# Tuning a nanobody against a cold-shock protein

The target is a cold-shock protein from Planctomycetota.

Target sequence: MEGVVKWFDARKGFGFIVGPEGQDIFVHFSVIEQSEGFRALRDGERVLYSATDGDKGWSATKAKSLGSRVPPAERPGSRSRASS

Starting nanobody, numbered sequentially along the chain: EVQLLESGGGLVQPGGSLRLSCAASGFTFKGYNMSWVRQAPGKGPEWVSGILTFHGIAYYADSVQGRFTISRDNSKNTLYLQMNSLRAEDTAVYYCARNGKGFSRETVFGLDYDSRGQGTLVTVSS

All structures and outcomes here come from computational predictions of the binding interface, not from measurements.

## Step 1: Y59R and S104T

What happens if the binder takes the swaps Y59R and S104T?

Prediction: The pair is expected to reduce affinity, so the starting design stays.

Binder Y59 rests against target F14, while binder S104 only grazes target K6 and W7. Trading an aromatic ring for a charged chain may suit that phenylalanine poorly, but the variant has no reliable pose, and the two swaps cannot be judged separately.

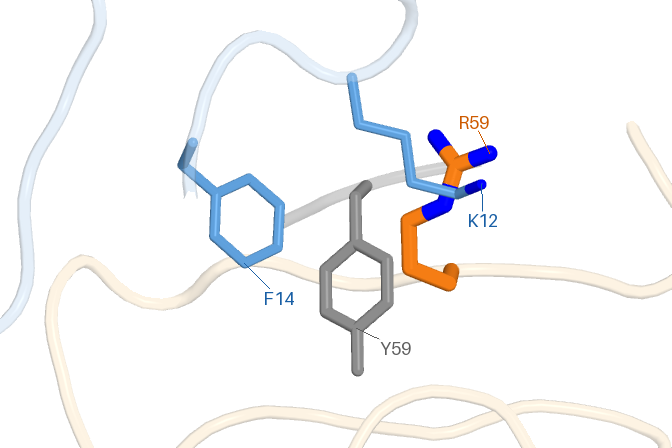
Y59R beside target K12 and F14, with the old side chain gray, the new one orange and target residues blue. Throughout, dashed lines are the polar contacts of just the one model drawn; only those that persist from model to model count as bonds in the text.

## Step 2: L52Y, V108I and F109Y

How does the binder fare with three larger side chains, L52Y, V108I and F109Y?

Prediction: Together they are expected to reduce affinity greatly, and none is kept.

All three original residues touch target F14. Binder V108 also meets target W7, and binder F109 lies against target W7, D9 and K12. Extra bulk and two new hydroxyls may fit badly around these rings, though the modelled complex is too uncertain to show it.

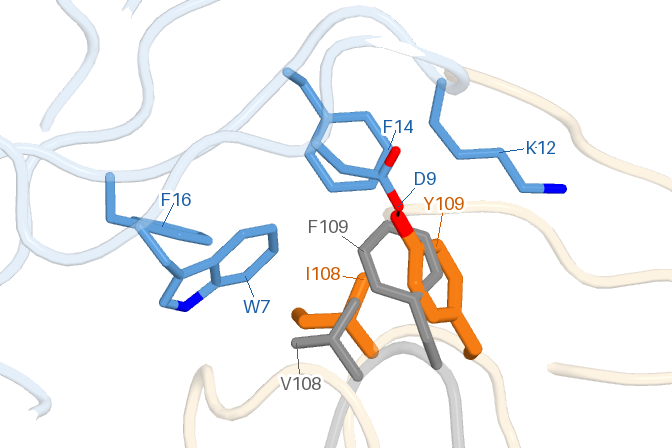
F109Y and V108I near target W7, D9, K12, F14 and F16.

## Step 3: I57F

What does an aromatic ring do in the binder's CDR2, through I57F?

Prediction: This swap is expected to enhance affinity, and it is carried forward.

Binder I57 sits against target F14 and F26. Phenylalanine keeps both contacts and also reaches target H28, although binder H55 loses its packing against target F26. The longer, flatter side chain probably covers this aromatic patch more fully than isoleucine does.

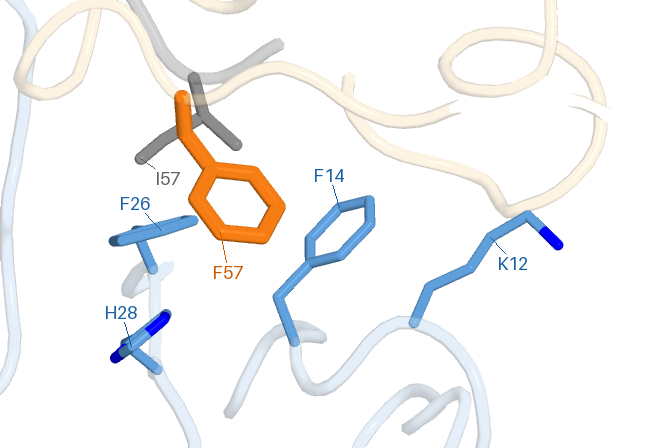
I57F with target K12, F14, F26 and H28.

## Step 4: K30S

Does removing a positive charge from the binder's CDR1 with K30S matter?

Prediction: Affinity is expected to stay about the same, and the I57F variant remains the best design so far.

Binder K30 has no lasting contact with the target, and serine only brushes target K56. The position seems to lie at the rim of the interface, where this swap gains and loses little.

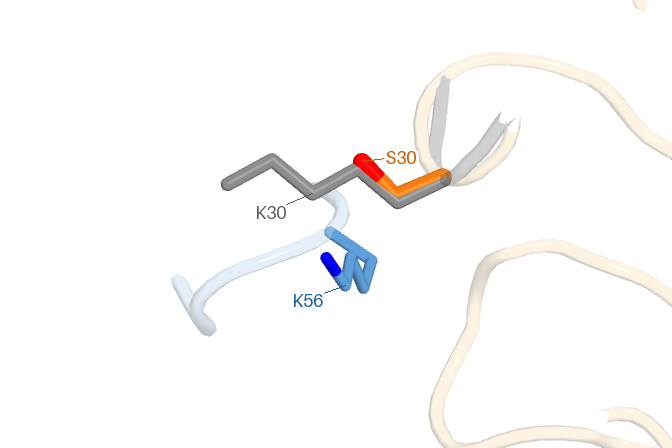
K30S near target K56, with the old binder laid onto the new pose.

## Step 5: K30A and R105N

What if the binder gives up two positive charges, through K30A and R105N?

Prediction: This is expected to reduce affinity sharply, so both swaps are dropped.

Binder R105 leans on target W7 and forms a salt bridge with target D43, whereas binder K30 holds nothing steadily. Short, neutral asparagine cannot make that bridge, which makes R105N the likelier cause. That is an inference, since the swaps come together and the variant cannot be placed with confidence.

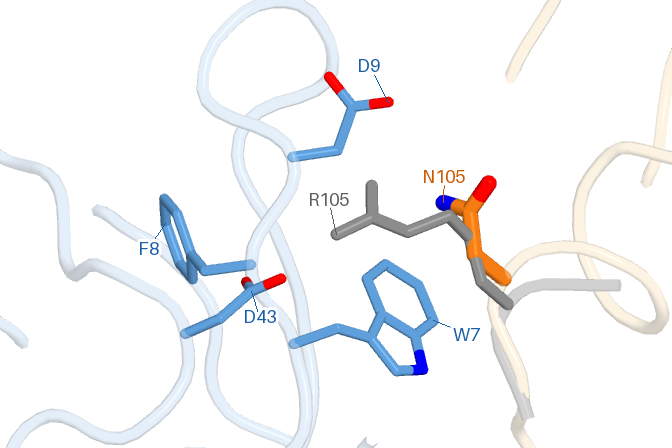
R105N with target W7, F8, D9 and D43.

## Step 6: K30Y

How does a large aromatic side chain at binder position 30, K30Y, compare with lysine?

Prediction: The swap is expected to leave affinity essentially unchanged, and lysine stays.

Tyrosine makes only glancing contact with target K56, where the binder's lysine has no stable partner. A small serine and a large tyrosine give the same result, suggesting that size counts for little here.

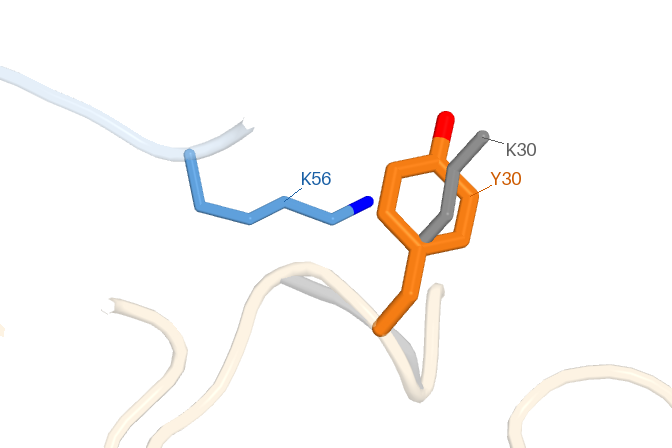
K30Y near target K56, with the old binder superimposed on the new pose.

## Step 7: K30N and F109E

What follows from pairing K30N with F109E in the binder?

Prediction: A large reduction in affinity is expected, and the best design so far is unchanged.

Binder F109 nestles among target W7, D9, K12 and F14. Glutamate removes its ring and could put a negative charge beside target D9. This seems more damaging than replacing the unengaged binder K30, but no dependable pose confirms it.

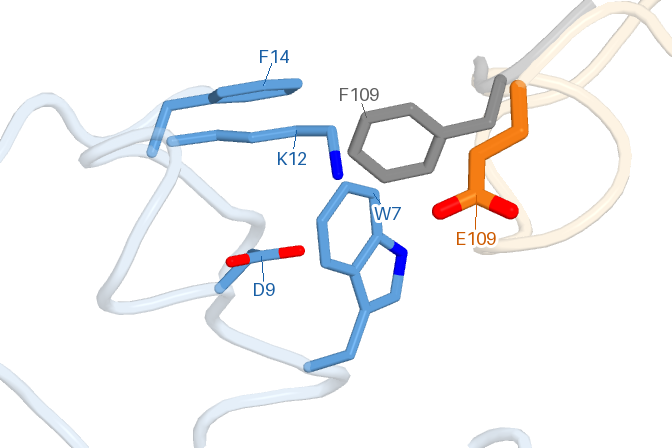
F109E among target W7, D9, K12 and F14.

## Step 8: F54I and R105I

What do two isoleucines, F54I and R105I, do for the binder?

Prediction: They are expected to reduce affinity, and the pair is set aside.

Binder F54 touches target F16, F26, K56 and G57, while isoleucine keeps only the two phenylalanines. Binder I105 still lies against target W7, but the salt bridge to target D43 is gone. Each swap gives something up, so this step cannot say which loss matters.

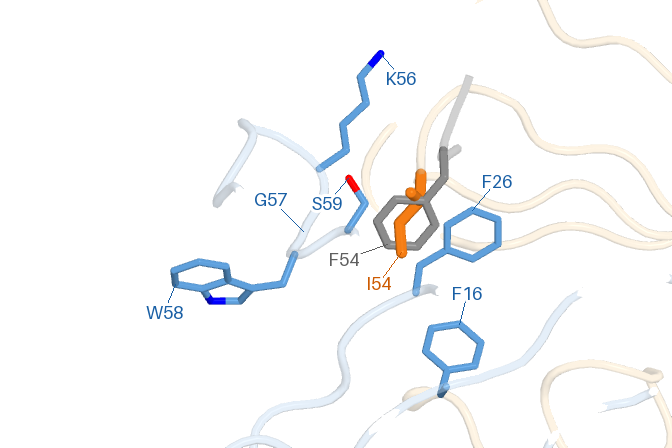
F54I with target F16, F26, K56 and G57.

## Step 9: L52Y and T53Y

How does the binder's CDR2 respond to adjacent tyrosines, L52Y and T53Y?

Prediction: The combination is expected to reduce affinity severely and is not kept.

In the best design so far, binder L52 contacts target F14 and F26, and binder T53 just skims target K56. The variant has no trustworthy pose. Both variants carrying L52Y fare badly, which hints at limited room, although each also contains other swaps.

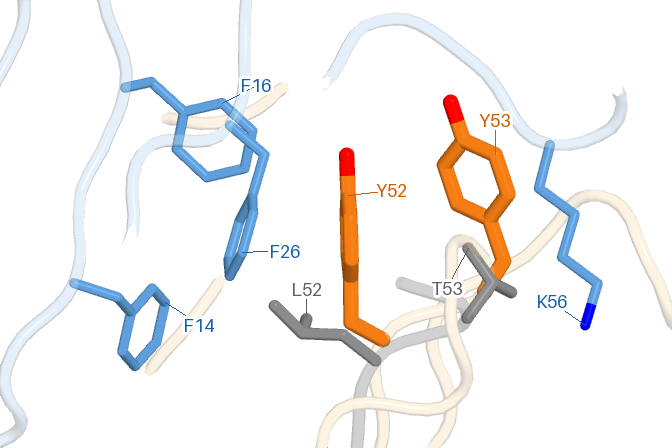
L52Y and T53Y near target F14, F16, F26 and K56.

## Step 10: T53V

What if T53V replaces a binder hydroxyl with a methyl group?

Prediction: Little change in affinity is expected, so threonine stays.

Valine turns a light touch on target K56 into packing. Binder K30 also comes against that lysine, while binder F54 lets go of it. These gains and losses appear roughly to cancel.

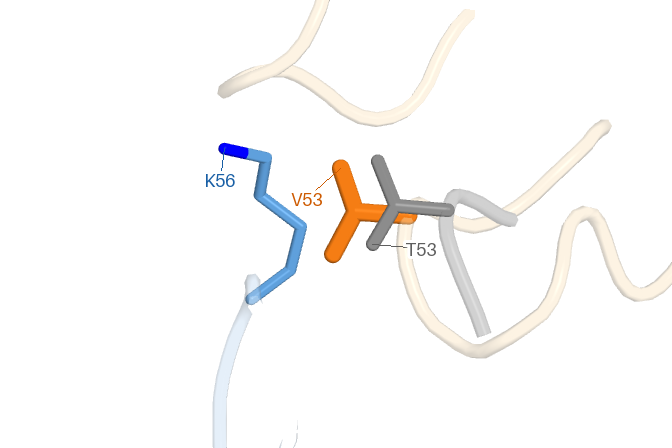
T53V beside target K56.

## Step 11: F109N

What is the effect of a small polar residue in the binder's CDR3, F109N?

Prediction: This single swap is expected to reduce affinity greatly, and phenylalanine is retained.

Asparagine scarcely reaches target W7, D9, K12 and F14, all of which the ring presses against. Target K12 also loses its backbone hydrogen bond with binder Y60 and its salt bridge with binder D62, gaining only packing from binder Y59. The ring therefore seems both to fill the site and to hold target K12 in place for other partners.

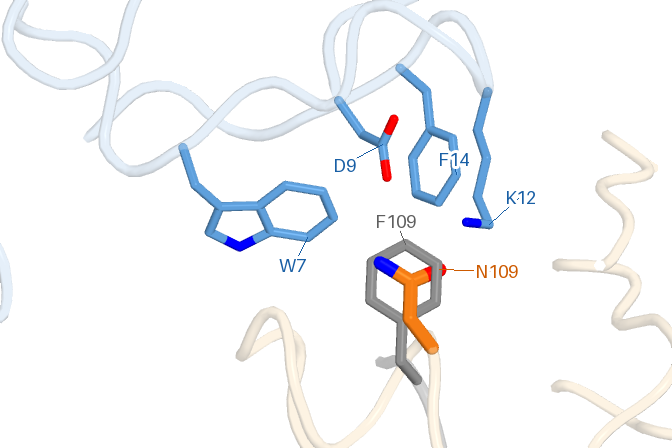
F109N with target W7, D9, K12 and F14.

## Step 12: F54I and F103Y

What happens when the binder combines F54I with F103Y?

Prediction: The pair is expected to enhance affinity, and both swaps join I57F in the best design so far.

Binder I54 again keeps target F16 and F26 while giving up target K56 and G57. Binder Y103, like the phenylalanine it replaces, makes a backbone hydrogen bond to target W7 and rests on target F16 and D24. Nearby, binder H55 gains packing against target F26 and S59.

A smaller residue at 54 may let its neighbor settle, and the tyrosine hydroxyl may suit the polar surroundings of target D24, though no new hydrogen bond appears. Neither swap can take sole credit. Since I54 is acceptable here, R105I becomes the likelier problem in step 8.

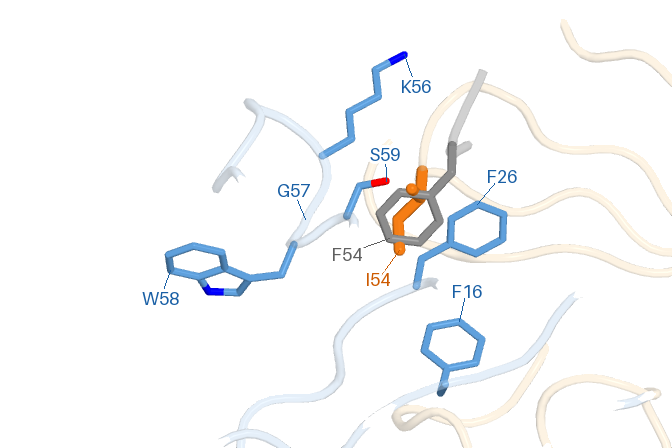
F54I near target F16, F26, K56, G57 and S59.

## Step 13: K30S, G31N and T53V

How do the binder swaps K30S, G31N and T53V behave as a group?

Prediction: They are expected to enhance affinity, and all three are carried forward.

Binder K30 and G31 have no stable target contacts. After the swaps, binder S30 makes a backbone hydrogen bond to target K56, and binder N31 adds another hydrogen bond to it. Binder V53 keeps packing against that lysine but loses the hydrogen bond that threonine makes to its backbone in the step 12 design.

Engaging CDR1 plausibly outweighs that loss. K30S and T53V are each neutral in an earlier background, so the gain may come from G31N or from the combination.

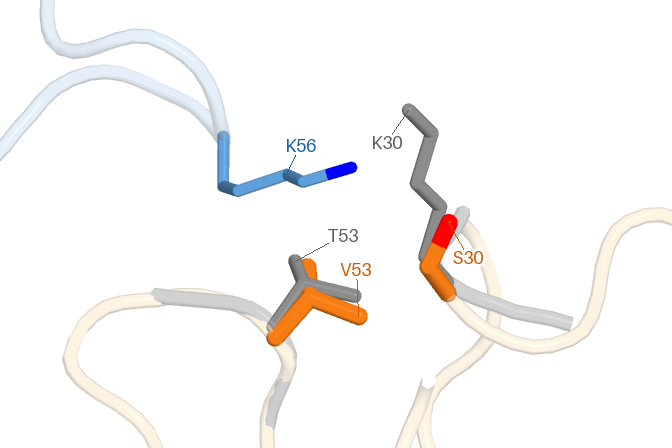
T53V and K30S around target K56.

## Step 14: R105V

What does a short, nonpolar side chain do at binder position 105, through R105V?

Prediction: The swap is expected to reduce affinity sharply, so arginine stays.

Arginine is long enough to lie along target W7 and carries the charge to pair with target D43. Valine has neither the reach nor the charge, and the variant finds no convincing pose. Asparagine and isoleucine are also neutral, so a lost salt bridge could help explain steps 5 and 8 as well.

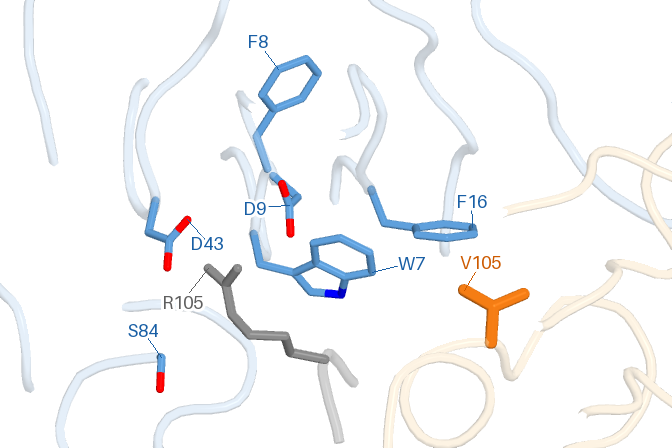
R105V near target W7, F8, D9 and D43, with the variant laid onto the earlier design's pose.

## Step 15: Y59A, Y103F and F109W

What comes of changing three binder aromatics with Y59A, Y103F and F109W?

Prediction: A steep reduction in affinity is expected, and the best design so far stands.

Y59A removes a ring that touches target F14. Y103F removes the hydroxyl from a ring lying on target F16 and D24, and F109W enlarges the one set among target W7, D9, K12 and F14. Lost packing and crowding could both contribute, but the new contacts are too uncertain to tell.

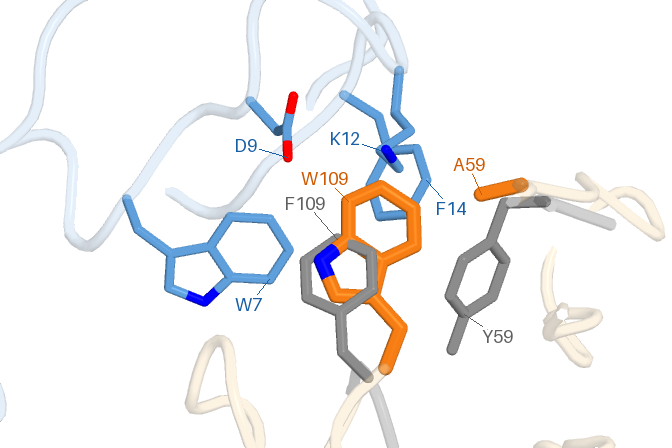
F109W and Y59A with target W7, D9, K12 and F14.

## Step 16: I54V, R105I and F109H

How does the binder respond to I54V, R105I and F109H?

Prediction: These swaps are expected to reduce affinity greatly, and none is adopted.

Valine offers less surface to target F16 and F26, isoleucine cannot form a salt bridge with target D43, and histidine brings a smaller, more polar ring to target W7 and F14. No reliable pose emerges, and any of the three could contribute.

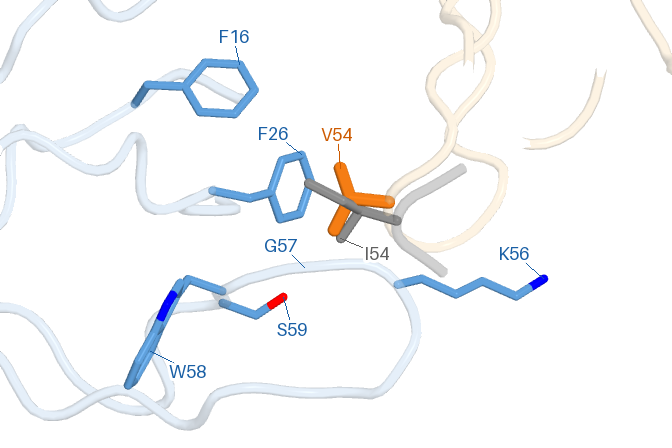
I54V near target F16, F26, K56 and G57.

## The best design and what the target favors

The best design overall comes from step 13 and carries K30S, G31N, T53V, F54I, I57F and F103Y. Together these swaps are expected to enhance affinity greatly over the start, and the interface is predicted with confidence.

Final sequence: EVQLLESGGGLVQPGGSLRLSCAASGFTFSNYNMSWVRQAPGKGPEWVSGILVIHGFAYYADSVQGRFTISRDNSKNTLYLQMNSLRAEDTAVYYCARNGKGYSRETVFGLDYDSRGQGTLVTVSS

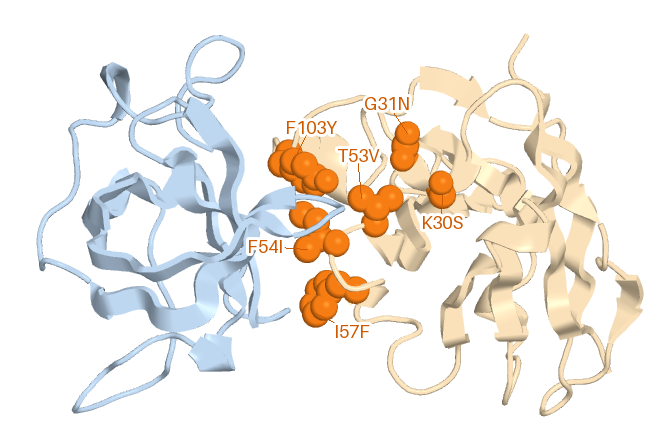
The final complex, with the target pale blue, the binder pale orange and side chains that differ from the start as orange spheres.

The predictions favor a binder that covers target W7, F14, F16 and F26 with aromatic and other nonpolar side chains. Single swaps support phenylalanine at binder position 109 and at 57, where it also reaches target H28. Binder L52, I54 and V108 supply aliphatic packing, while H55, Y59 and Y103 add rings.

Around this patch, the favored design matches the target's charged and polar groups. Binder R105 spans target W7 and D43, and binder D62 pairs with target R11 and K12. Binder Y60 and H55 make hydrogen bonds to target K12 and S59, respectively. At the rim, binder S30, N31 and V53 gather around target K56, although position 30 tolerates quite different side chains.

The predictions argue most clearly against a small polar residue at binder position 109 or a short, neutral one at 105. Every other replacement tried at those two positions also fares poorly, as do tyrosine at 52 and loss of the ring at 59, but those warnings rest on variants with several swaps.